Mutating an antibody against a bacterial eL8-family protein

The target is a bacterial protein containing a ribosomal protein eL8/eL30/eS12/Gadd45 domain. Its site is a largely helical patch of charged and aromatic residues with an adjoining loop.

Target sequence: MSSEKNRRTANLLSICIKAGKTVRGFDSAVEAVRDGTACCVLTASDSSEKTVKEVGFYCGKFGIRHFRTELSKFDIGRLCGKETGVVAVTDKGFADGFERIISDGSQ

Starting antibody Fv: VH: EVQLVQSGAEVKKPGESLKISCKGSGYTFDLYVIGWVRQMPGKGLEWMGDIIIDESDPTYSEKFKVQVTISADKSISTAYLQWSSLKASDTAMYYCARADPESDIVNSFLFEYWGQGTLVTVSS VL: DIVMTQTPLSLSVTPGQPASISCRSSQSLVDSDGNSYVHWYLQKPGQSPQLLIYKNSNRYSGVPDRFSGSGSGTDFTLKISRVEAEDVGVYYCSQVQKGTVTFGQGTKVEIK

Backbone model:
Amino acid sequence: MSSEKNRRTANLLSICIKAGKTVRGFDSAVEAVRDGTACCVLTASDSSEKTVKEVGFYCGKFGIRHFRTELSKFDIGRLCGKETGVVAVTDKGFADGFERIISDGSQ
Amino acid sequence: EVQLVQSGAEVKKPGESLKISCKGSGYTFDLYVIGWVRQMPGKGLEWMGDIIIDESDPTYSEKFKVQVTISADKSISTAYLQWSSLKASDTAMYYCARADPESDIVNSFLFEYWGQGTLVTVSS
Amino acid sequence: DIVMTQTPLSLSVTPGQPASISCRSSQSLVDSDGNSYVHWYLQKPGQSPQLLIYKNSNRYSGVPDRFSGSGSGTDFTLKISRVEAEDVGVYYCSQVQKGTVTFGQGTKVEIK
Repeated sequence: MSSEKNRRTANLLSICIKAGKTVRGFDSAVEAVRDGTACCVLTASDSSEKTVKEVGFYCGKFGIRHFRTELSKFDIGRLCGKETGVVAVTDKGFADGFERIISDGSQ
Repeated sequence: EVQLVQSGAEVKKPGESLKISCKGSGYTFDLYVIGWVRQMPGKGLEWMGDIIIDESDPTYSEKFKVQVTISADKSISTAYLQWSSLKASDTAMYYCARADPESDIVNSFLFEYWGQGTLVTVSS
Repeated sequence: DIVMTQTPLSLSVTPGQPASISCRSSQSLVDSDGNSYVHWYLQKPGQSPQLLIYKNSNRYSGVPDRFSGSGSGTDFTLKISRVEAEDVGVYYCSQVQKGTVTFGQGTKVEIK
């Protein structure tokens, strides 16, 4: 099952990865949140409730946007080369792009 | 129903130790954060710190960092605030509160649910 | 450290009249979206604090629509369009930034 939002998210994430503007994995993403290099954090659709809430706590405390995507860990793994439930985006322009895609249906 | 129930009022002398508790019920305790807020008599609210329960990962205000210890015991759904040596200036009301940074599309770190408070009186 | 300054510190209002509380932060600390945010809590006499407004202008569940919030940068405002007896208490603004939480010193609202 795919949607236009999923396709746009995957495409933007692919470009973002190729530009070297991502950090993958929970520990690396939290580190990027704490040190201020993260502009947003994406979580996979099948990330555990624990992972999603913990990412949310760190992002909330440090003023970093957190987006739940409809992409699975498998979908993200195809783009990154390794399955992960968490990706930090380190560029504001890309982060703004993810916000536009996701907030179209979140309002 | 989400509830935070704190341990009862304490009357202590300077130099004594103290550990007060905050027990959560009506939700999955491990998935959340418990924060501690001090209110001195007639004064405002002061954030002391909080703990991400499942990670046992406390964060402290610089003001309180060396004065108190924040901890939790997941097996009994309880968070703690602890002093090794109380001072008269520790006389205050102490609140615990549950943070939930996720509310649909709004990613905020805010204290949604509060305990009833624990009055700690430290007098010589 | 961030300092949150509230004005006035005390406010006496005739029932049915509006009230306005100002909150100013000592620094313009922004989230990753470029905006600054405050939250508002109310502590009624003898009670624990309760969440009132989050992220400047969003009313928490069950909060009457006579409460509204606004602001940006370093200046934020909470307004009560018609003060009622149940609105008596101390109002606090708060920011969460760089892993810490800061409260304003509070504004006591009383009925005249």

The structures and binding effects here come from computation, so they are plausible estimates rather than measurements. Numbering is sequential along each chain. Antibody residues are marked heavy or light, and unmarked residues are the target's. Each mutant is made from and compared with the best design so far, called the parent sequence.

1. Would light S32→V with light V96→F be a gain or a loss for binding? The serine hydrogen-bonds to the backbone of C39, G63 and R65, and the valine rests against K61. A large predicted loss, with no reliable binding arrangement. Removing the hydroxyl or crowding K61 could be responsible.

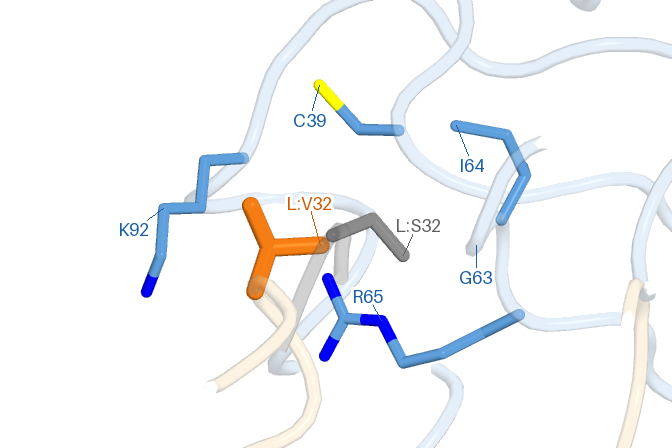
Light S32→V is overlaid on the parent pose near C39, G63, I64 and R65, with the old side chain gray, the new one orange and target residues blue. Throughout, dashed lines are the polar contacts of just the one model drawn; only those that persist from model to model count as bonds in the text.

2. Does heavy F109→R with light D33→R lose affinity? The phenylalanine lies against G60 and K61, the aspartate against R65. Yes, predicted affinity falls sharply, and the pose is uncertain. Both mutations put positive charge near a positive target residue, so repulsion is plausible.

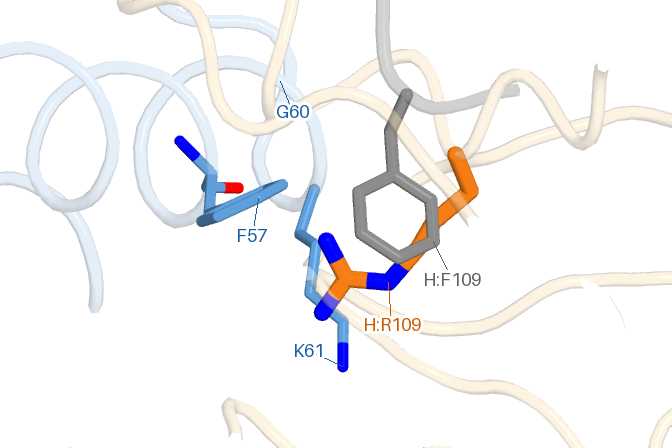
Heavy F109→R is overlaid on the parent pose beside F57, G60 and K61.

3. What would you expect from heavy D54→H with heavy E102→Y? The aspartate forms a salt bridge with K50 but sits near the like-charged E54, while the glutamate has no steady contact. Expect much weaker binding. No dependable complex emerges, leaving the lost salt bridge as only one possible cause.

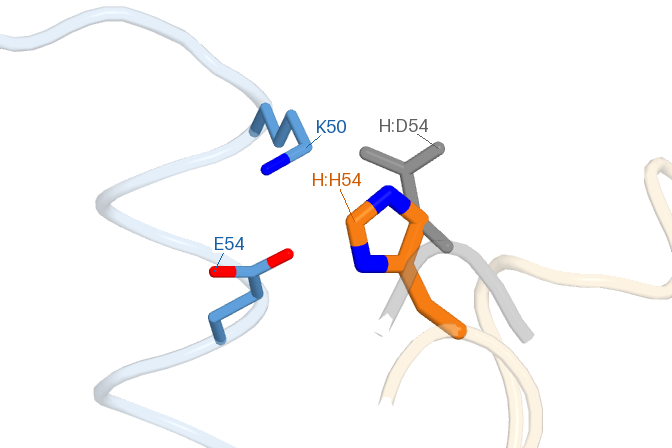
Heavy D54→H is shown with K50 and E54.

4. Would heavy L31→W with light K98→I help or hurt? The leucine leans on K50 and K53, and the lysine grazes K61 and F62. The pair is predicted to hurt badly. The antibody cannot be placed reliably, perhaps because tryptophan is too bulky beside the target's lysines.

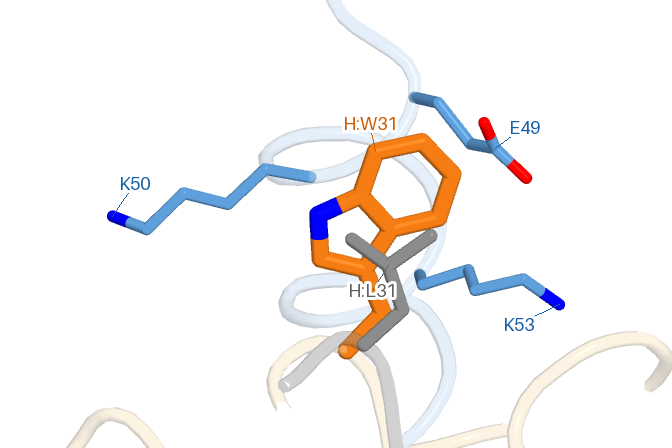
Heavy L31→W is overlaid on the parent pose near E49, K50 and K53.

5. Is affinity lost with heavy D54→W and light D31→Y? The first aspartate pairs with K50, and the second touches G63. Yes, the predicted loss is large, with no trustworthy pose. Large rings may fit poorly where these short polar side chains sit.

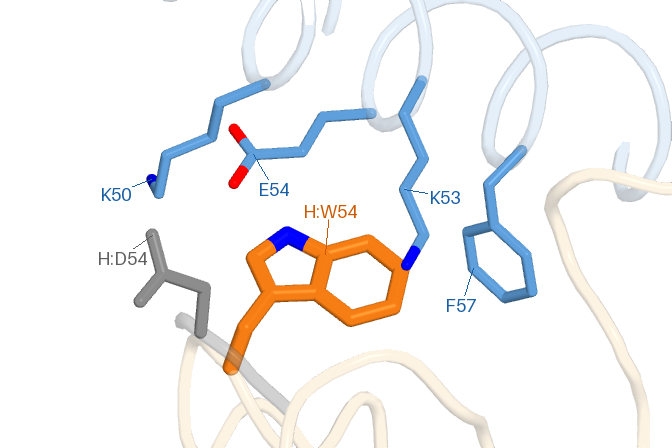
Heavy D54→W is shown with K50, K53, E54 and F57.

6. What should follow from heavy F109→P and light D31→H, which replace the ring against G60 and K61 and the aspartate against G63? Expect far weaker binding and an unresolved interface. Proline offers less packing surface and may distort the heavy chain's third binding loop.

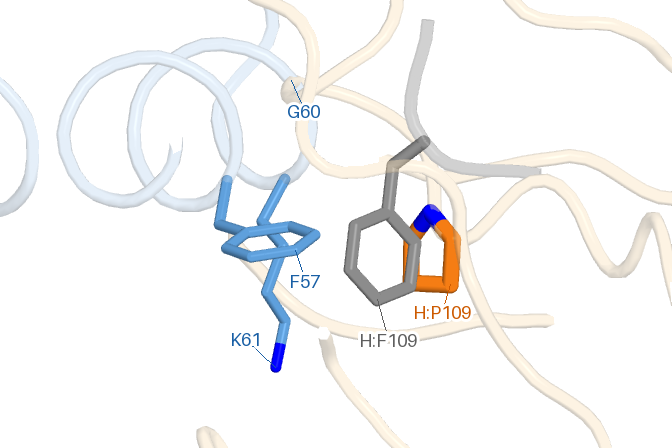
Heavy F109→P is overlaid on the parent pose near F57, G60 and K61.

7. Would heavy D54→H with heavy F109→I be a gain or a loss? The aspartate pairs with K50, and the ring covers G60 and K61. A large computed loss, without a credible pose. Isoleucine stays hydrophobic, but its branched shape may replace a flat ring poorly. The histidine could equally be responsible.

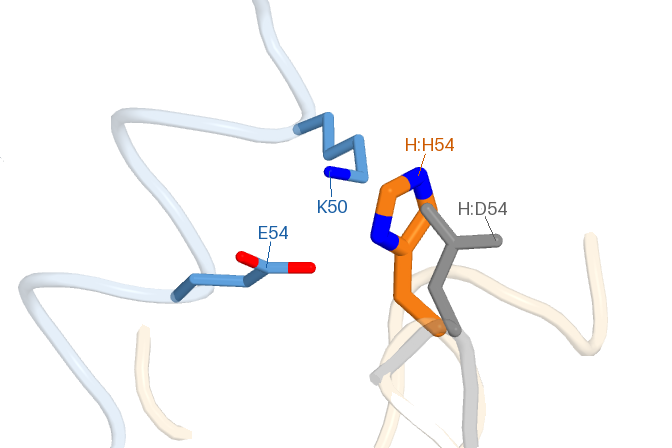
Heavy D54→H is overlaid on the parent pose beside K50 and E54.

8. Does heavy E102→F with light S32→V lose affinity? The glutamate has no steady partner, whereas the serine bonds to the backbone of C39, G63 and R65. Yes, predicted affinity drops steeply, and the placement is uncertain. Another loss involving this valine suggests the hydroxyl matters here, though neither mutant isolates it.

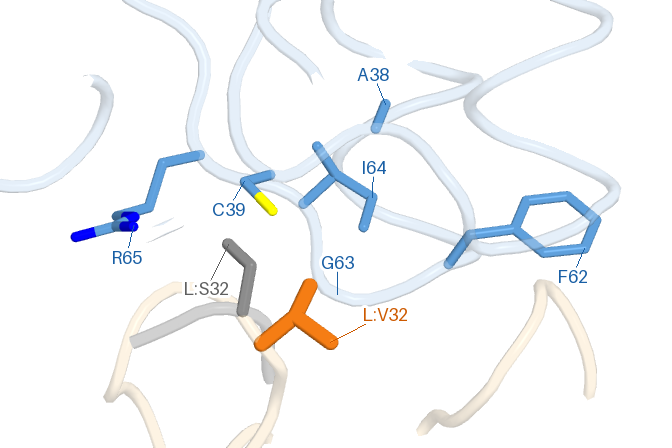
Light S32→V is overlaid on the parent pose near C39, G63, I64 and R65.

9. What would heavy Y32→W, heavy F109→W and light G99→W do together? The tyrosine touches K53 and F57, the phenylalanine touches G60 and K61, and the glycine shares a backbone hydrogen bond with K61. Expect much weaker binding. No convincing complex appears, possibly because the tryptophans overfill the interface.

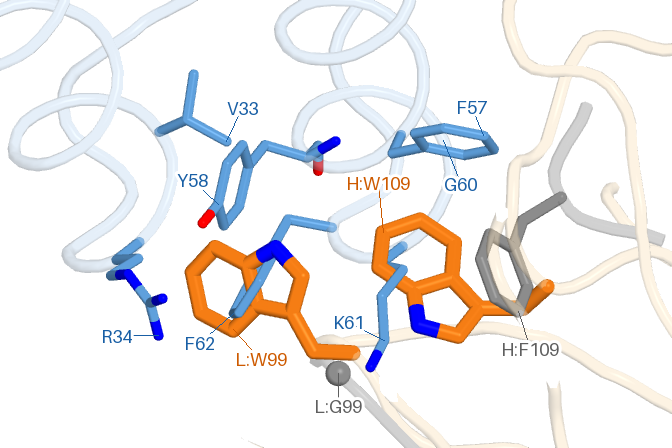
Light G99→W and heavy F109→W are overlaid on the parent pose near R34, F57, Y58 and K61.

10. Would heavy E55→R with heavy D104→V be a gain or a loss? The glutamate pairs with K50 but presses against the like-charged E54, and the aspartate has no steady contact. A predicted gain, and both mutations enter the parent sequence. The arginine forms a salt bridge with E54 and lies against it and F26, while heavy N107 gains a hydrogen bond to the H66 backbone. The valine makes no steady contact, so turning repulsion into attraction is the likelier explanation, though it is not tested alone.

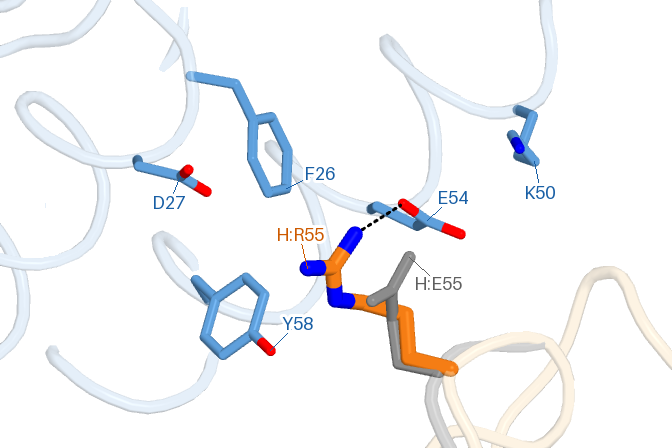
Heavy E55→R is shown with F26, K50 and E54.

11. Does heavy F109→L with light K98→R lose affinity? The ring now rests on F57, G60 and K61, and the lysine brushes K61 and F62. Yes, modelled affinity falls greatly, with no reliable pose. Both mutations look conservative, but leucine may not reproduce the ring's packing.

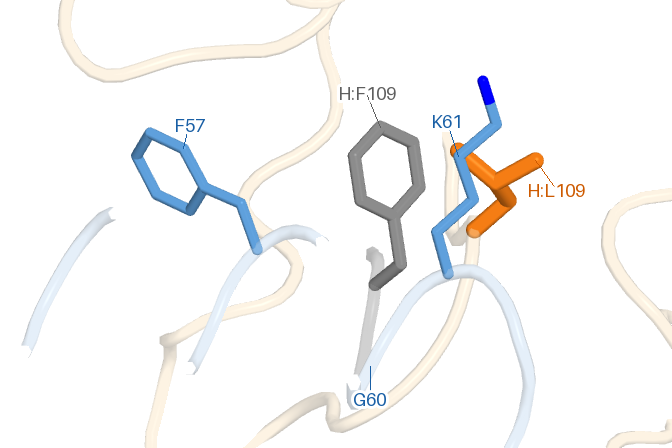
Heavy F109→L is shown with F57, G60 and K61.

12. What would you expect from heavy D54→N, heavy P101→E and heavy V106→E? The aspartate pairs with K50 close to E54, the proline touches G56 and F57, and the valine has no steady partner. Expect stronger binding, and all three are carried forward. The asparagine gives up the salt bridge and hydrogen-bonds to E54, heavy E101 keeps the proline's contacts, and heavy E106 makes no steady ones. Relieving repulsion with a compact amide may help. The K50 salt bridge appears dispensable here, so shape or accompanying mutations may explain the earlier histidine and tryptophan results.

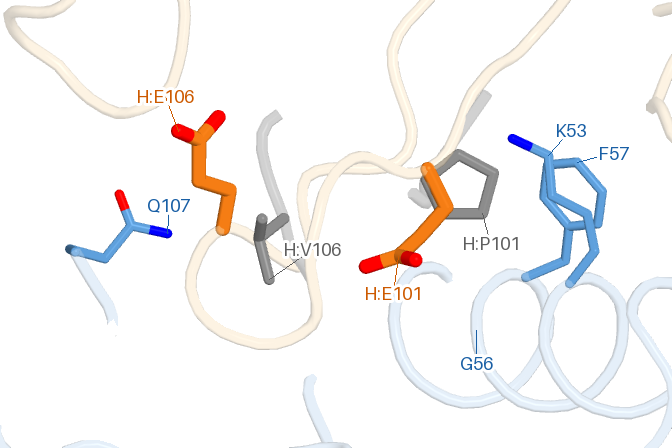
Heavy P101→E and heavy V106→E are shown with K53, G56, F57 and Q107.

13. Would light Q97→D with light K98→R help or hurt? Both original residues skim K61, and the lysine also skims F62. The pair is predicted to hurt severely, leaving the pose unresolved. These faint contacts do not explain why.

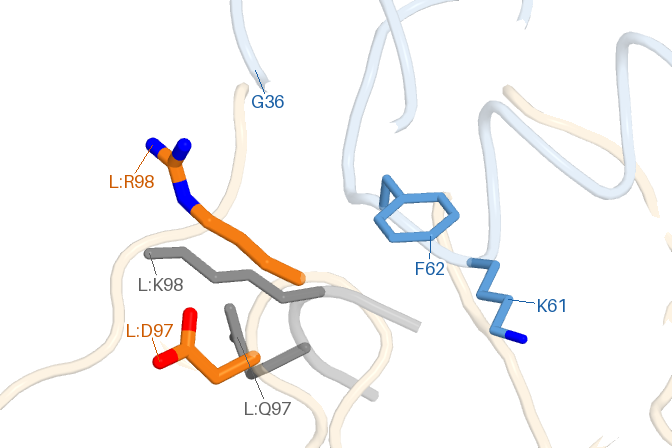
Light Q97→D and light K98→R are shown with G36, K61 and F62.

14. Is affinity lost with heavy S108→G and light K98→R? The serine has no steady contact, and the lysine only grazes K61 and F62. No, predicted affinity rises, and both mutations join the parent sequence. The pose shifts, the glycine brushes G60, and the arginine's backbone hydrogen-bonds to that of F62. Heavy L31 and heavy I52 reach F57, and heavy V33 reaches K61. In exchange, heavy L31 leaves K50, and E54 loses its hydrogen bond with heavy N54 and its packing with heavy R55. Since the arginine also appears in losing mutants, glycine's flexibility may be what permits this fit.

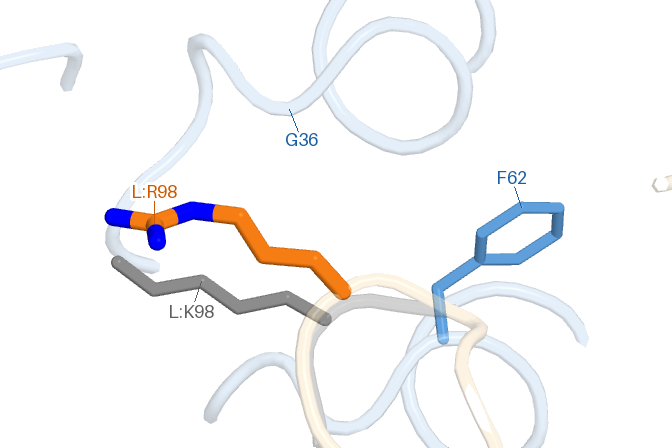
Light K98→R is shown near G36 and F62, with the old binder overlaid on the new pose.

15. What should follow from light D31→N with light S36→T, given that neither original residue now touches the target steadily? Expect stronger binding, and both are kept. The asparagine grazes F62 and G63, while the threonine has no steady contact. Nearby light D33 gains a backbone hydrogen bond with G63 and packing against G63 and I64, suggesting that the loop sits better.

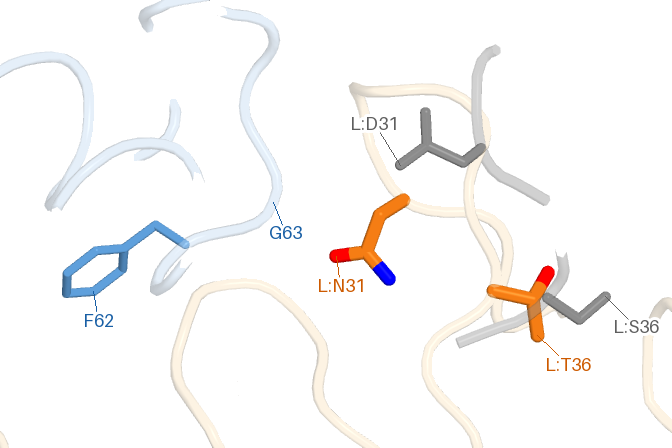
Light D31→N and light S36→T are shown near F62 and G63, with the old binder overlaid on the new pose.

16. Would heavy I52→L, heavy F109→W and light N31→Y be a gain or a loss? The isoleucine contacts F57, Y58 and K61, the phenylalanine contacts K61, and the asparagine skims F62 and G63. A large predicted loss. Tryptophan keeps K61 and tyrosine touches G63, but leucine holds Y58 while trading F57 and K61 for E54. Heavy L31 slips from E54 and F57 to K50, and heavy V33 loses K61 as heavy T59 gains it. Poorer packing around F57 and K61 is a plausible cause.

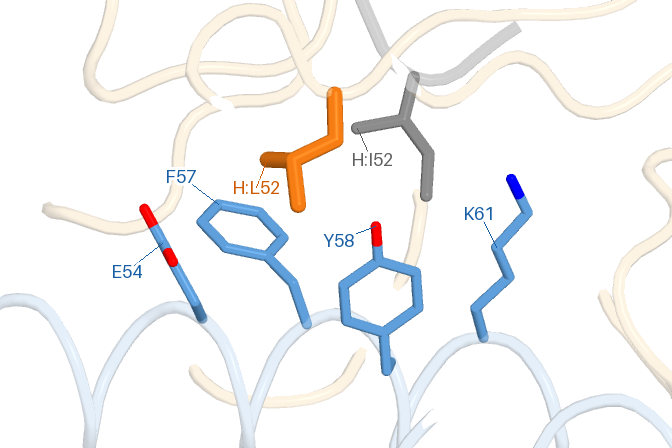
Heavy I52→L is shown with E54, F57, Y58 and K61.

17. Does heavy T59→R with heavy G108→R lose affinity? The threonine hydrogen-bonds to R34, and the glycine just reaches G60. Yes, predicted affinity falls sharply, with no dependable complex. The arginines may crowd the site and be repelled by R34 and K61.

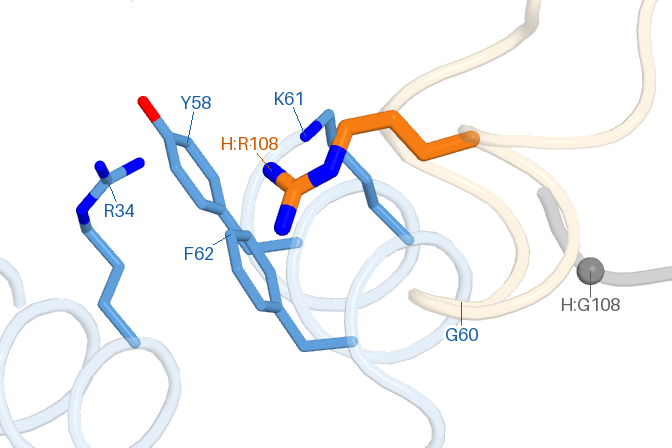
Heavy G108→R is overlaid on the parent pose near R34, Y58, G60 and K61.

The best design is mutant 15, which has a confidently modelled interface and is predicted to bind far better than the start. It carries heavy D54→N, E55→R, P101→E, D104→V, V106→E and S108→G, plus light D31→N, S36→T and K98→R.

Final sequence: VH: EVQLVQSGAEVKKPGESLKISCKGSGYTFDLYVIGWVRQMPGKGLEWMGDIIINRSDPTYSEKFKVQVTISADKSISTAYLQWSSLKASDTAMYYCARADEESVIENGFLFEYWGQGTLVTVSS VL: DIVMTQTPLSLSVTPGQPASISCRSSQSLVNSDGNTYVHWYLQKPGQSPQLLIYKNSNRYSGVPDRFSGSGSGTDFTLKISRVEAEDVGVYYCSQVQRGTVTFGQGTKVEIK

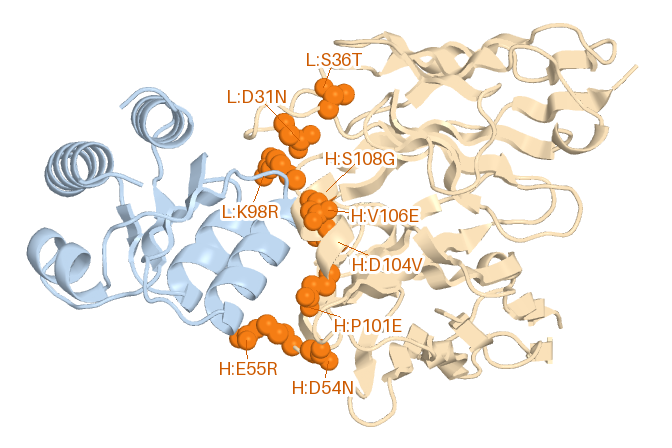
The final complex shows the target pale blue, the binder pale orange and side chains that differ from the start as orange spheres.

The predictions favor closely fitted hydrophobic side chains around the target's F57, Y58 and K61. Heavy L31, V33, I52, V104, I105 and F109 supply them, although heavy V104 has no steady contact when first introduced. Complementary charges surround this core: heavy D50 pairs with K61, heavy R55 with E54, heavy D57 with R34 and heavy E101 with K53. Small polar residues secure the edges, with heavy T59 bonding to R34 and light D33 lying along G63 to R65.

The predictions disfavor like charges near E54, R34, K61 or R65, and bulky rings in place of smaller interface residues. They also favor keeping heavy F109 and, at least in the starting pose, light S32, since every mutant replacing either fares far worse. Because the mutations always come in groups, each single-position preference remains an inference.